# Reviewing a minibinder against an SRPBCC domain-containing protein

The target is an SRPBCC domain-containing protein from Sporocytophaga.

Target sequence: MAKTKIIGETKDAGFQFGLRKTFNIPYEEVWDFMFSANGLKLWLGLLANELAEKEYYKTKEGTEGEIRLIKEHSHIRLTWKKKGWDNVSQLQVRIISNNGKTVISFHHDHLLDGDQRSEMDVHWNRVMEKISKELENKS

Starting binder: MDFDFSIVQNLDGKSLEEVQAAFLRAFPQKRPEFQRILAALRGKSREEQEELWDEFEDALYKQNPGPEGEALFAYIFDAFYRFLREQ

Predicted structure:
């Protein structure tokens, strides 16, 4: 039976989603915001404990996983199990310097199916809008 | 270790379909490089494997910082995990 490709479907990395946005804001300012308590609340959720490499995390909203890697001033990799999911996915958040501007990148892989991918598509776009408001907008 | 997909580096302004086509044209030529990376991972501790994989991914992100890079990474990640599974 021939497999039909759907947007974001891959055979070996599960369903994937990626979202990037470029900001005309210095790298250190974007990094400091994203890993501040307020930034973490926007993209990860409310944490009871500090993020620590190779430790479990669980947010008040019910998202949980393991912090696989923290590379300071570069990126974080963590597993991601949303409340109600039976599977674990992987999220990477990267802050990238580009020609004097700063890119925030979300990459979510090992999503179970197109429904989870669509759900995270909506979620990360909403998160990115909130981040943009905080970074680009004082009013 | 840097992984270089130079044949697809000029993705500026391209549509998702154009990026996919460029990757599909380039990937067969890059298969030996993927297999070399996979061979370097075999026999390493879990910590070493995670470090090498992370360095590879980080290099790809830095080489492809624009929004078109996400389409490229979907295909690269699928190809890489496929090679891991086939080993």
């Amino acid at each position: 039976m021939a497999k039909t490709k759907i947007i974001g479907e891959t055979k070996d990395a599960g369903f994937q989603f990626g979202l990037r946005k470029t900001f005309n804001i210095p790298y250190e300012e974007v990094w400091d915001f994203m890993f501040s308590a307020n930034g973490l609340k926007l993209w990860l959720g409310l944490l009871a404990n500090e993020l620590a490499e190779k430790e479990y995390y669980k947010t008040k909203e019910g998202t949980e996983g393991e912090i696989r890697l923290i590379k300071e001033h570069s990126h974080i990799r963590l597993t991601w199990k949303k409340k109600g999911w039976d599977n674990v996915s992987q999220l990477q958040v990267r802050i990238i310097s580009n020609n004097g501007k700063t890119v925030i990148s979300f990459h979510h892989d090992h999503l179970l199916d197109g429904d989870q991918r669509s759900e995270m598509d909506v979620h990360w776009n909403r998160v990115m809008e909130k981040i943009s408001k905080e970074l680009e907008n004082k009013s | 270790m840097d992984f270089d997909f130079s044949i697809v580096q000029n993705l500026d302004g391209k549509s998702l379909e154009e990026v996919q086509a460029a990757f599909l044209r380039a990937f067969p030529q890059k298969r030996p490089e993927f297999q070399r990376i996979l061979a370097a991972l075999r026999g390493k501790s879990r910590e070493e494997q995670e470090e090498l994989w992370d360095e590879f991914e980080d290099a790809l992100y830095k080489q492809n910082p624009g929004p078109e890079g996400e389409a490229l990474f979907a295909y690269i990640f699928d190809a890489f995990y496929r090679f891991l599974r086939e080993q």

All structures and binding effects described here were inferred by computation rather than observed.

## 1. D58Q and P65D

In binder helix 2, Asp58 formed a salt bridge with target Arg94 and a hydrogen bond with Ser74. The binder's loop residue Pro65 rested on target Asn98, its backbone bonded to Arg20. Against the starting baseline, the variant's predicted binding was judged worse. It had no reliable pose, and either the lost charge or the altered loop could have been responsible.

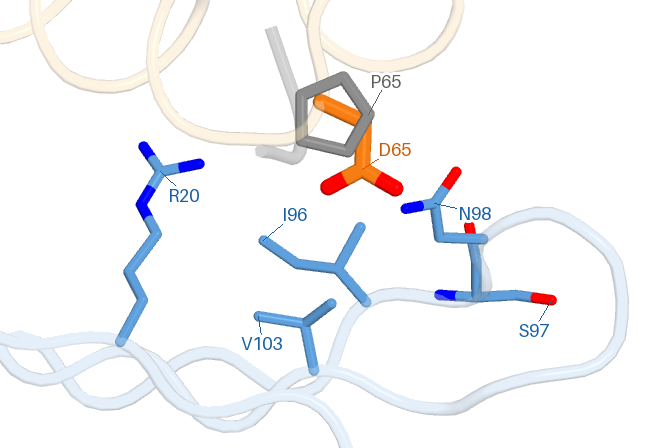
P65D near target Arg20, Ile96 and Asn98, with the old side chain gray, the new one orange and target residues blue. The close-ups each come from a single predicted structure, whose polar contacts are dashed; the text follows the consensus of the predictions, so the two can differ.

## 2. R46Y, E50Y, E57L and R85L

Binder Glu50, Glu57 and Arg85 formed salt bridges with target Arg68, Arg94 and Asp12, respectively, while binder Arg46 had no lasting contact. The predicted effect was unfavorable for binding. No dependable pose emerged, plausibly because three charge pairs were removed together.

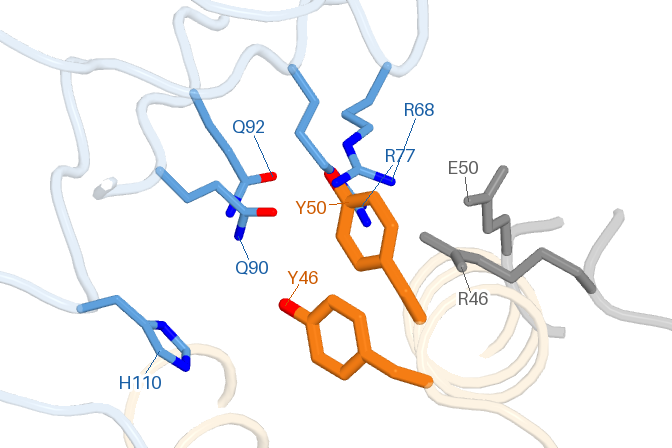
E50Y and R46Y near target Arg68 and Arg77.

## 3. D58E and R82L

These mutations lengthened the binder's acid facing target Arg94 and replaced helix 3's Arg82, which lay against target Asp12. Modelled binding deteriorated versus the baseline, and the pose was uncertain. Keeping the charge at 58 was not enough in this pairing, though either mutation might have been at fault.

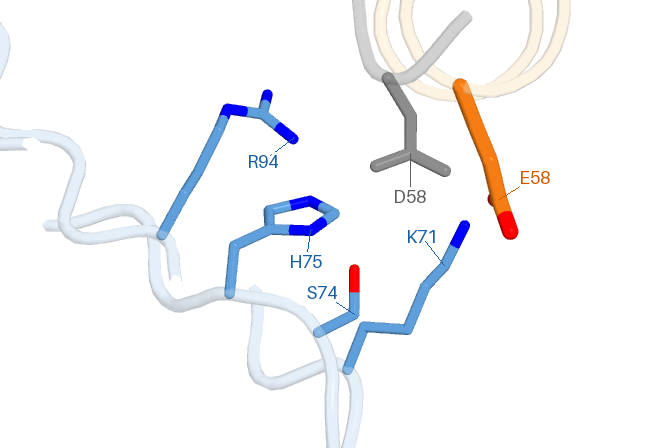
D58E near target Lys71, Ser74 and Arg94.

## 4. N10D, Q63E and E70D

Binder Asn10 and Gln63 had no persistent contacts. Glu70, in helix 3, packed against target Gly18 and Arg20, paired with the latter's charge, and hydrogen-bonded to Ser105 and His107. Predicted recognition of the target improved, making this variant the baseline.

The shorter Asp70 kept the Arg20 salt bridge and Ser105 bond, while Asp10 and Glu63 made no stable contact. The binder shifted, bringing its Phe5 onto target Gly18 and its Glu57 to Gln92, while its Tyr61 and Asn64 left Arg20. Added negative charge may have suited this arginine-rich surface, but no mutation was isolated.

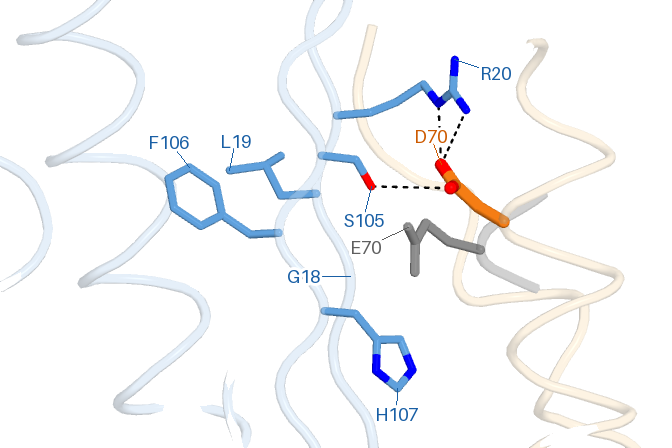
E70D near target Arg20, Ser105 and His107.

## 5. D58Q

Binder Asp58 now bridged target Lys71 and Arg94. With this mutation alone, predicted binding was judged far worse than the baseline's, and no credible pose was found. A neutral amide cannot form salt bridges, which suggested that a short acid fitted best between these basic residues.

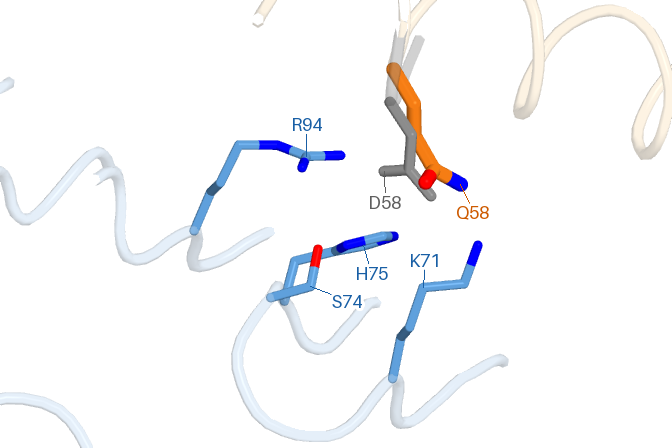
D58Q near target Lys71 and Arg94.

## 6. F73P

Phe73, in binder helix 3, lay against target His107. The computed effect was strongly unfavorable for binding, leaving the pose unresolved. Proline removed the aromatic ring and probably distorted the helix, since it lacks a backbone NH for helical hydrogen bonding.

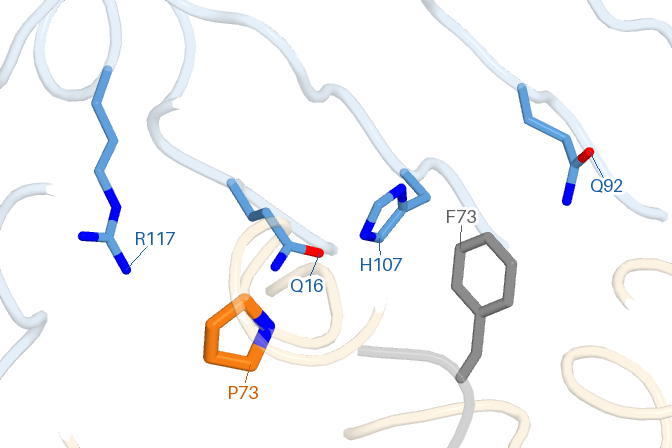
F73P near target Gln92 and His107.

## 7. Q9I

Gln9, in the binder's N-terminal loop, touched target Ile7. Predicted binding deteriorated versus the baseline, with no convincing pose. That contact did not explain the result, since isoleucine could also pack there, but the loop may have needed a polar, unbranched residue.

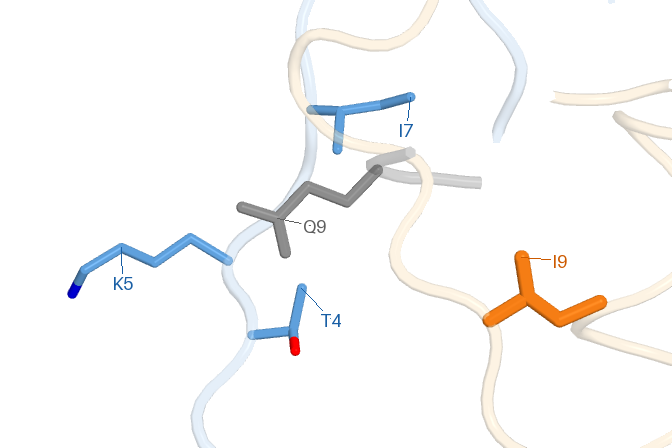
Q9I near target Lys5 and Ile7.

## 8. F77L

Phe77, in binder helix 3, contacted target Ala13, Asp109 and His110. Modelled recognition of the target improved, and the mutation was carried forward.

Leu77 kept the Ala13 and Asp109 contacts. Neighboring binder Asp78 gained hydrogen bonds to the backbone of target Lys11 and Asp12, although binder Phe5 left Gly18. The smaller side chain may have let the helix settle against this target loop.

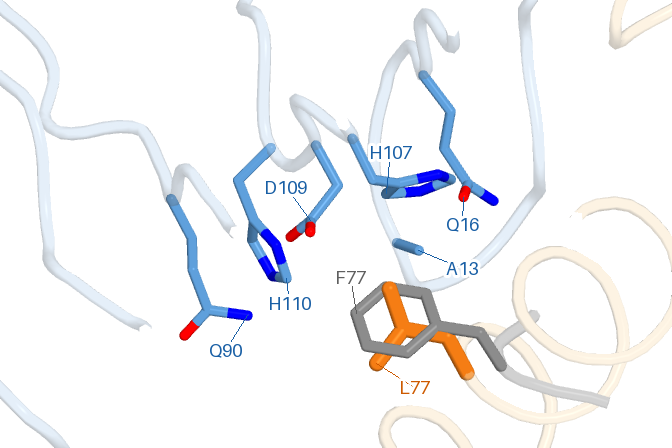
F77L near target Ala13, Asp109 and His110.

## 9. D58F, R82L and R85M

Binder Asp58 paired with target Lys71 and Arg94, and binder Arg82 and Arg85 both paired with target Asp12. The variant's predicted binding was judged far worse than the baseline's. It had no trustworthy pose, probably because hydrophobic side chains left those target charges without partners.

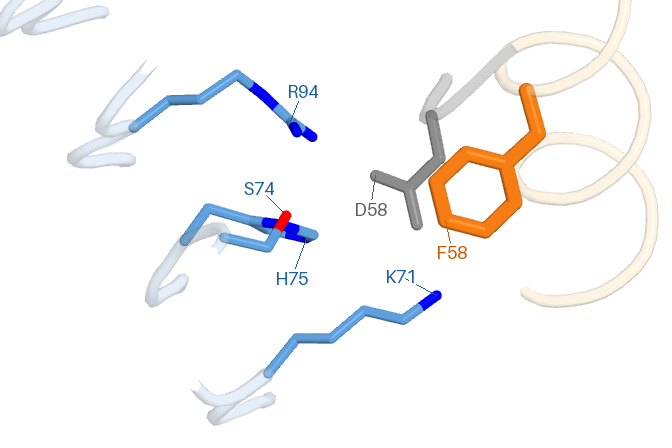
D58F near target Lys71 and Arg94.

## 10. E57T and Y61F

In binder helix 2, Glu57 now formed a salt bridge with target Arg77, and Tyr61 lay across target Arg94 and Ile96. The predicted effect was strongly favorable for binding, and the variant became the baseline.

Thr57 only grazed Arg94, while Phe61 kept both packing partners. The pose shifted, and binder Ile7 came to rest on target Gly8, Gln16 and Phe17. A smaller residue at 57 and a ring without a hydroxyl may have allowed this seating, though their contributions could not be separated.

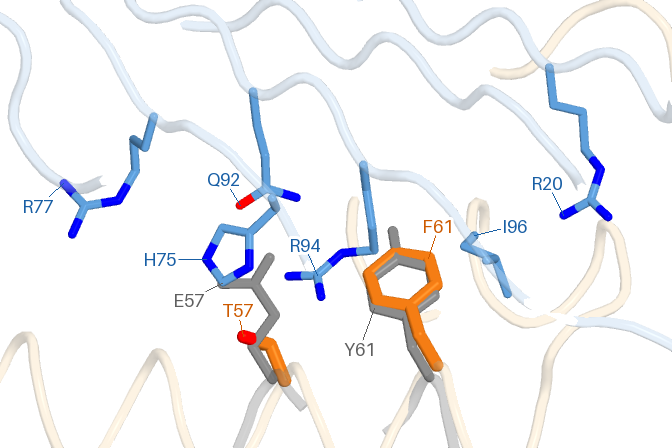
Y61F and E57T near target Arg77, Arg94 and Ile96.

## 11. D4F, Q9K and F61E

Binder Asp4 bonded to the backbone of target Gly8, and binder Phe61 covered Arg94 and Ile96. Binder Gln9 now packed against target Phe17, paired its backbone with Gly18 and Arg20, and hydrogen-bonded to Asp121 and Asn125. Computed binding deteriorated sharply versus the baseline.

Glu61 gained salt bridges to target Arg20 and Arg94 but left Ile96. The binder moved, its Phe4 only brushed the target, Lys9 made no lasting contact, and Ile7 lost its packing. The new charge pairs apparently could not offset these losses.

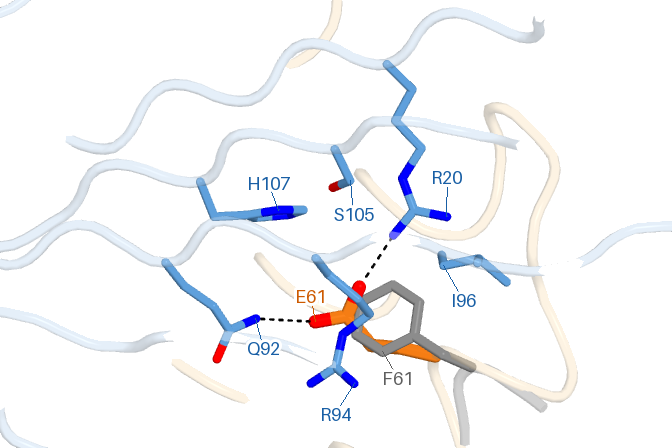
F61E near target Arg20, Arg94 and Ile96.

## 12. G66A

Gly66, in the loop before binder helix 3, hydrogen-bonded through its backbone to target Arg20. Predicted recognition was far poorer than in the baseline, and the pose was unreliable. The turn may have required backbone angles that glycine adopts more easily than alanine.

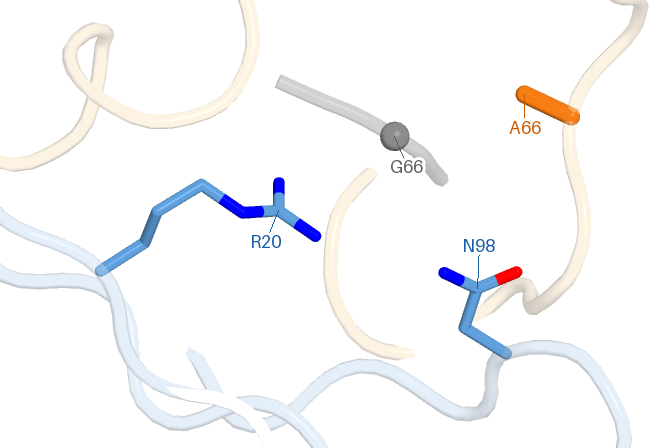
G66A near target Arg20 and Asn98.

## 13. D54E

Asp54, in binder helix 2, touched target Leu69 and formed a salt bridge with Arg77. Against the baseline, modelled binding was judged far worse.

Glu54 kept both contacts and added a hydrogen bond to target His75. However, the pose changed, and binder Ile7 lost Gly8, Gln16 and Phe17, while binder Phe5 regained Gly18. The extra methylene seemed to preserve local pairing at the expense of distant packing.

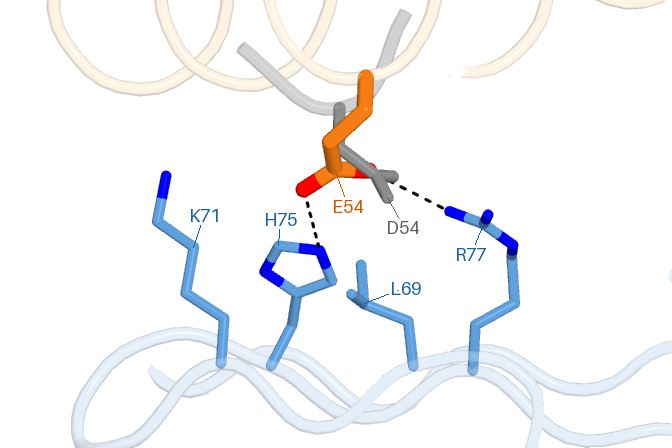
D54E near target Leu69, His75 and Arg77.

## 14. D4F, D54A, F73M and L77F

Binder Asp4 bonded to target Gly8, and Asp54 paired with Arg77. In binder helix 3, Phe73 contacted target Gln92 and His107, and Leu77 contacted Ala13 and Asp109. The predicted effect was strongly unfavorable for binding, with no dependable pose. Losing the salt bridge and undoing the earlier gain at 77 were both plausible causes.

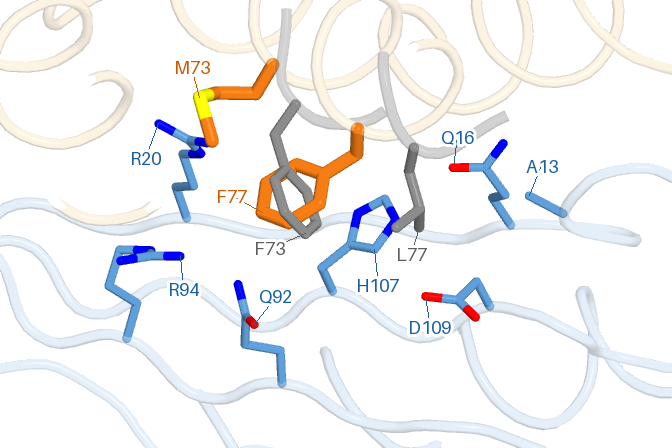
L77F and F73M near target Ala13, Gln92, His107 and Asp109.

## 15. P65S and A74Q

Binder Pro65 rested on target Asn98 and bonded through its backbone to Arg20, while the backbone of binder Ala74 bonded to Gln16. Expected binding deteriorated steeply versus the baseline, and no clear pose emerged. Serine may have loosened the loop, or glutamine may have crowded the helix's approach.

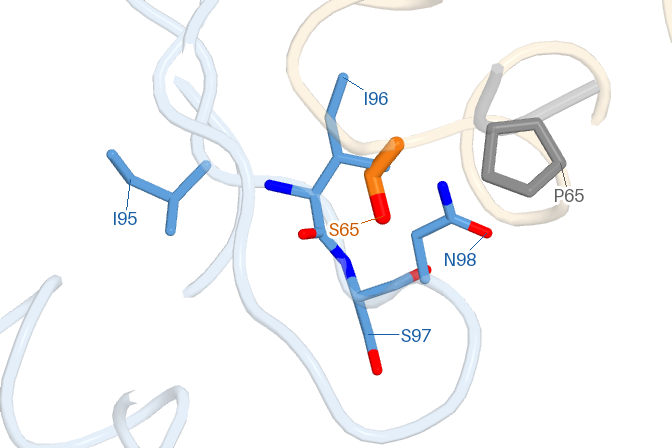
P65S near target Ile96, Ser97 and Asn98.

## 16. F27Y, F61L and F73Y

Binder Phe27, in helix 1, had no regular target contact. Binder Phe61 packed against target Arg94 and Ile96, and Phe73 against Gln92 and His107. Predicted recognition was far poorer than in the baseline.

In a shifted pose, Leu61 moved to target Ile96, Asn98 and Val103, and Tyr73 to Gly18, Leu19 and Arg20. Tyr27 stayed off the target, and binder Ile7 lost its packing. Losing the flat ring against Arg94 may have let the binder slide, though this was not tested alone.

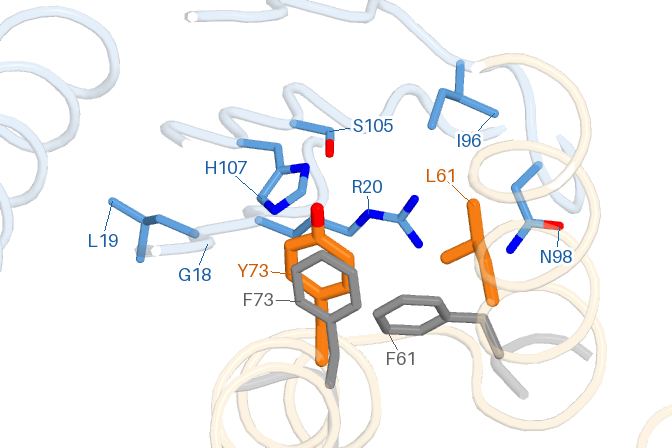
F73Y and F61L near target Gly18, Arg20, Ile96 and His107.

## 17. P65Q

This mutation replaced only binder Pro65, the loop residue touching target Arg20 and Asn98. The variant's computed binding was judged far worse than the baseline's.

Gln65 retained both contacts and added target Ile96 and the Ser97 backbone. Elsewhere, binder Ile7 lost Phe17, and binder Gln9 lost its bonds to Gly18 and Asn125. Proline's rigidity may have mattered more than extra local contacts, consistent with the aspartate and serine variants.

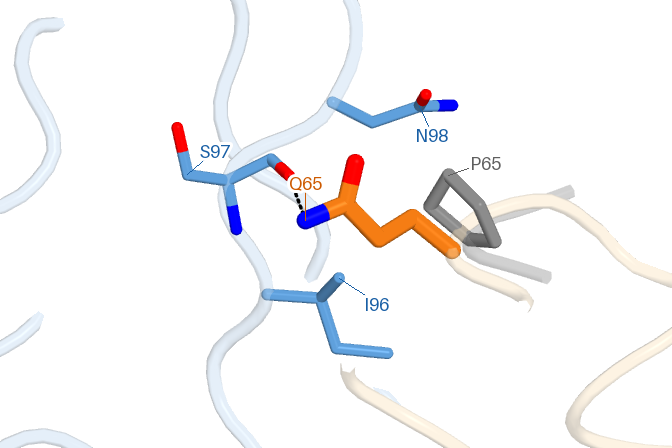
P65Q near target Ile96, Ser97 and Asn98.

## 18. D2N and R85Y

Near the binder's two ends, Asp2 skimmed target Lys5 and Arg85 formed a salt bridge with target Asp12. The predicted effect was strongly unfavorable for binding, and the pose was uncertain. The lost salt bridge was the likelier cause, although both mutations removed a charge.

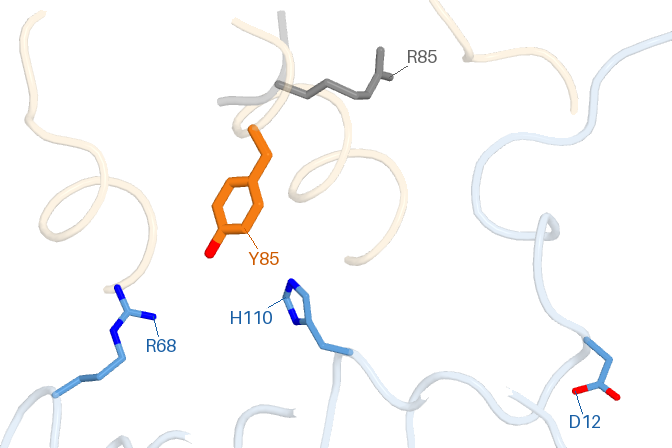
R85Y near target Asp12 and His110.

## 19. P28A, R31A, F73Y and I76F

Binder Pro28 and Arg31, in helix 1, and Ile76, in helix 3, had no sustained target contacts. Binder Phe73 lay against target Gln92 and His107. Modelled binding improved over the baseline, and all four mutations were kept.

Tyr73 preserved that packing and added a hydrogen bond to Gln92, while the other new residues stayed off the target. Binder Ser6, Asp54 and Thr57 gained contacts with target Arg117, His75 and Arg94, respectively, though binder Ile7 lost Phe17. The hydroxyl may have helped, but F73Y had also appeared in variant 16, so its value probably depended on the surrounding residues.

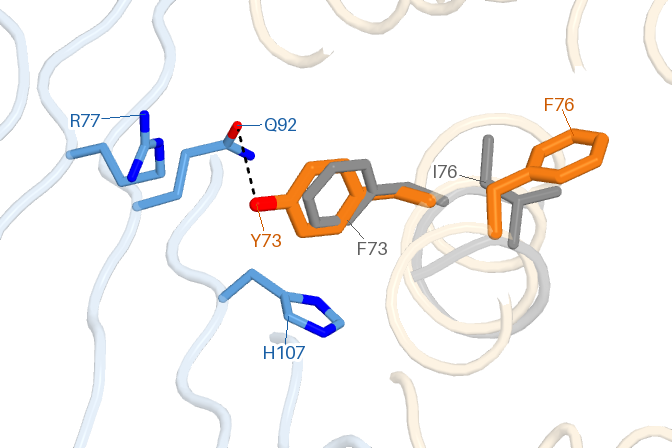
F73Y and I76F near target Arg77, Gln92 and His107.

## The resulting design

Variant 19 was the best overall, with a confidently modelled interface and far better predicted binding than the start. It carried N10D, P28A, R31A, E57T, Y61F, Q63E, E70D, F73Y, I76F and F77L.

Final binder: MDFDFSIVQDLDGKSLEEVQAAFLRAFAQKAPEFQRILAALRGKSREEQEELWDEFTDALFKENPGPEGDALYAYFLDAFYRFLREQ

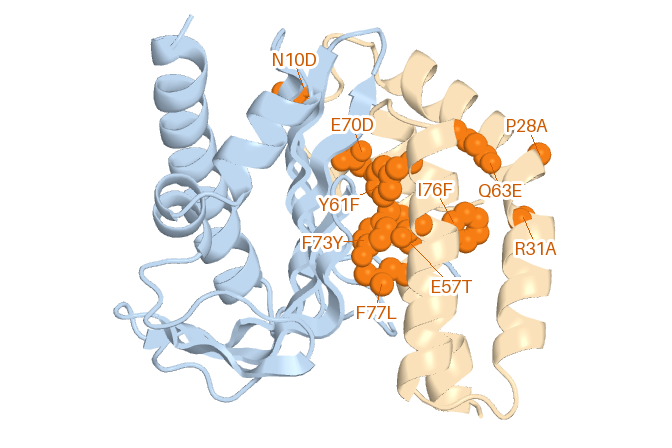
The final complex, with the target pale blue, the binder pale orange and side chains that differ from the start as orange spheres.

## What this target wants

The predictions favored acids on binder helix 2 facing the target's basic strands: Glu50 at Arg68 and Arg77, Asp54 at Arg77, and Asp58 between Lys71 and Arg94. Single mutations supported aspartate at both 54 and 58. Alongside them, the best combination was a small Thr57 and an aromatic Phe61 over target Arg94 and Ile96.

On binder helix 3, they favored Asp70 at target Arg20, an aromatic ring at 73 against Gln92 and His107, and leucine over phenylalanine at 77. Binder Asp78 held the target's loop backbone, while Arg82 and Arg85 paired with target Asp12, though neither arginine was tested alone. In the binder's loops, the predictions favored keeping Pro65 and Gly66, along with Ile7 and Gln9, whose backbones paired with target Gly18.

The models disfavored proline within helix 3, and most variants that gave up salt bridges, with the E57T variant a clear exception. They also disfavored extra local contacts that came at the cost of the N-terminal loop's hold on the target.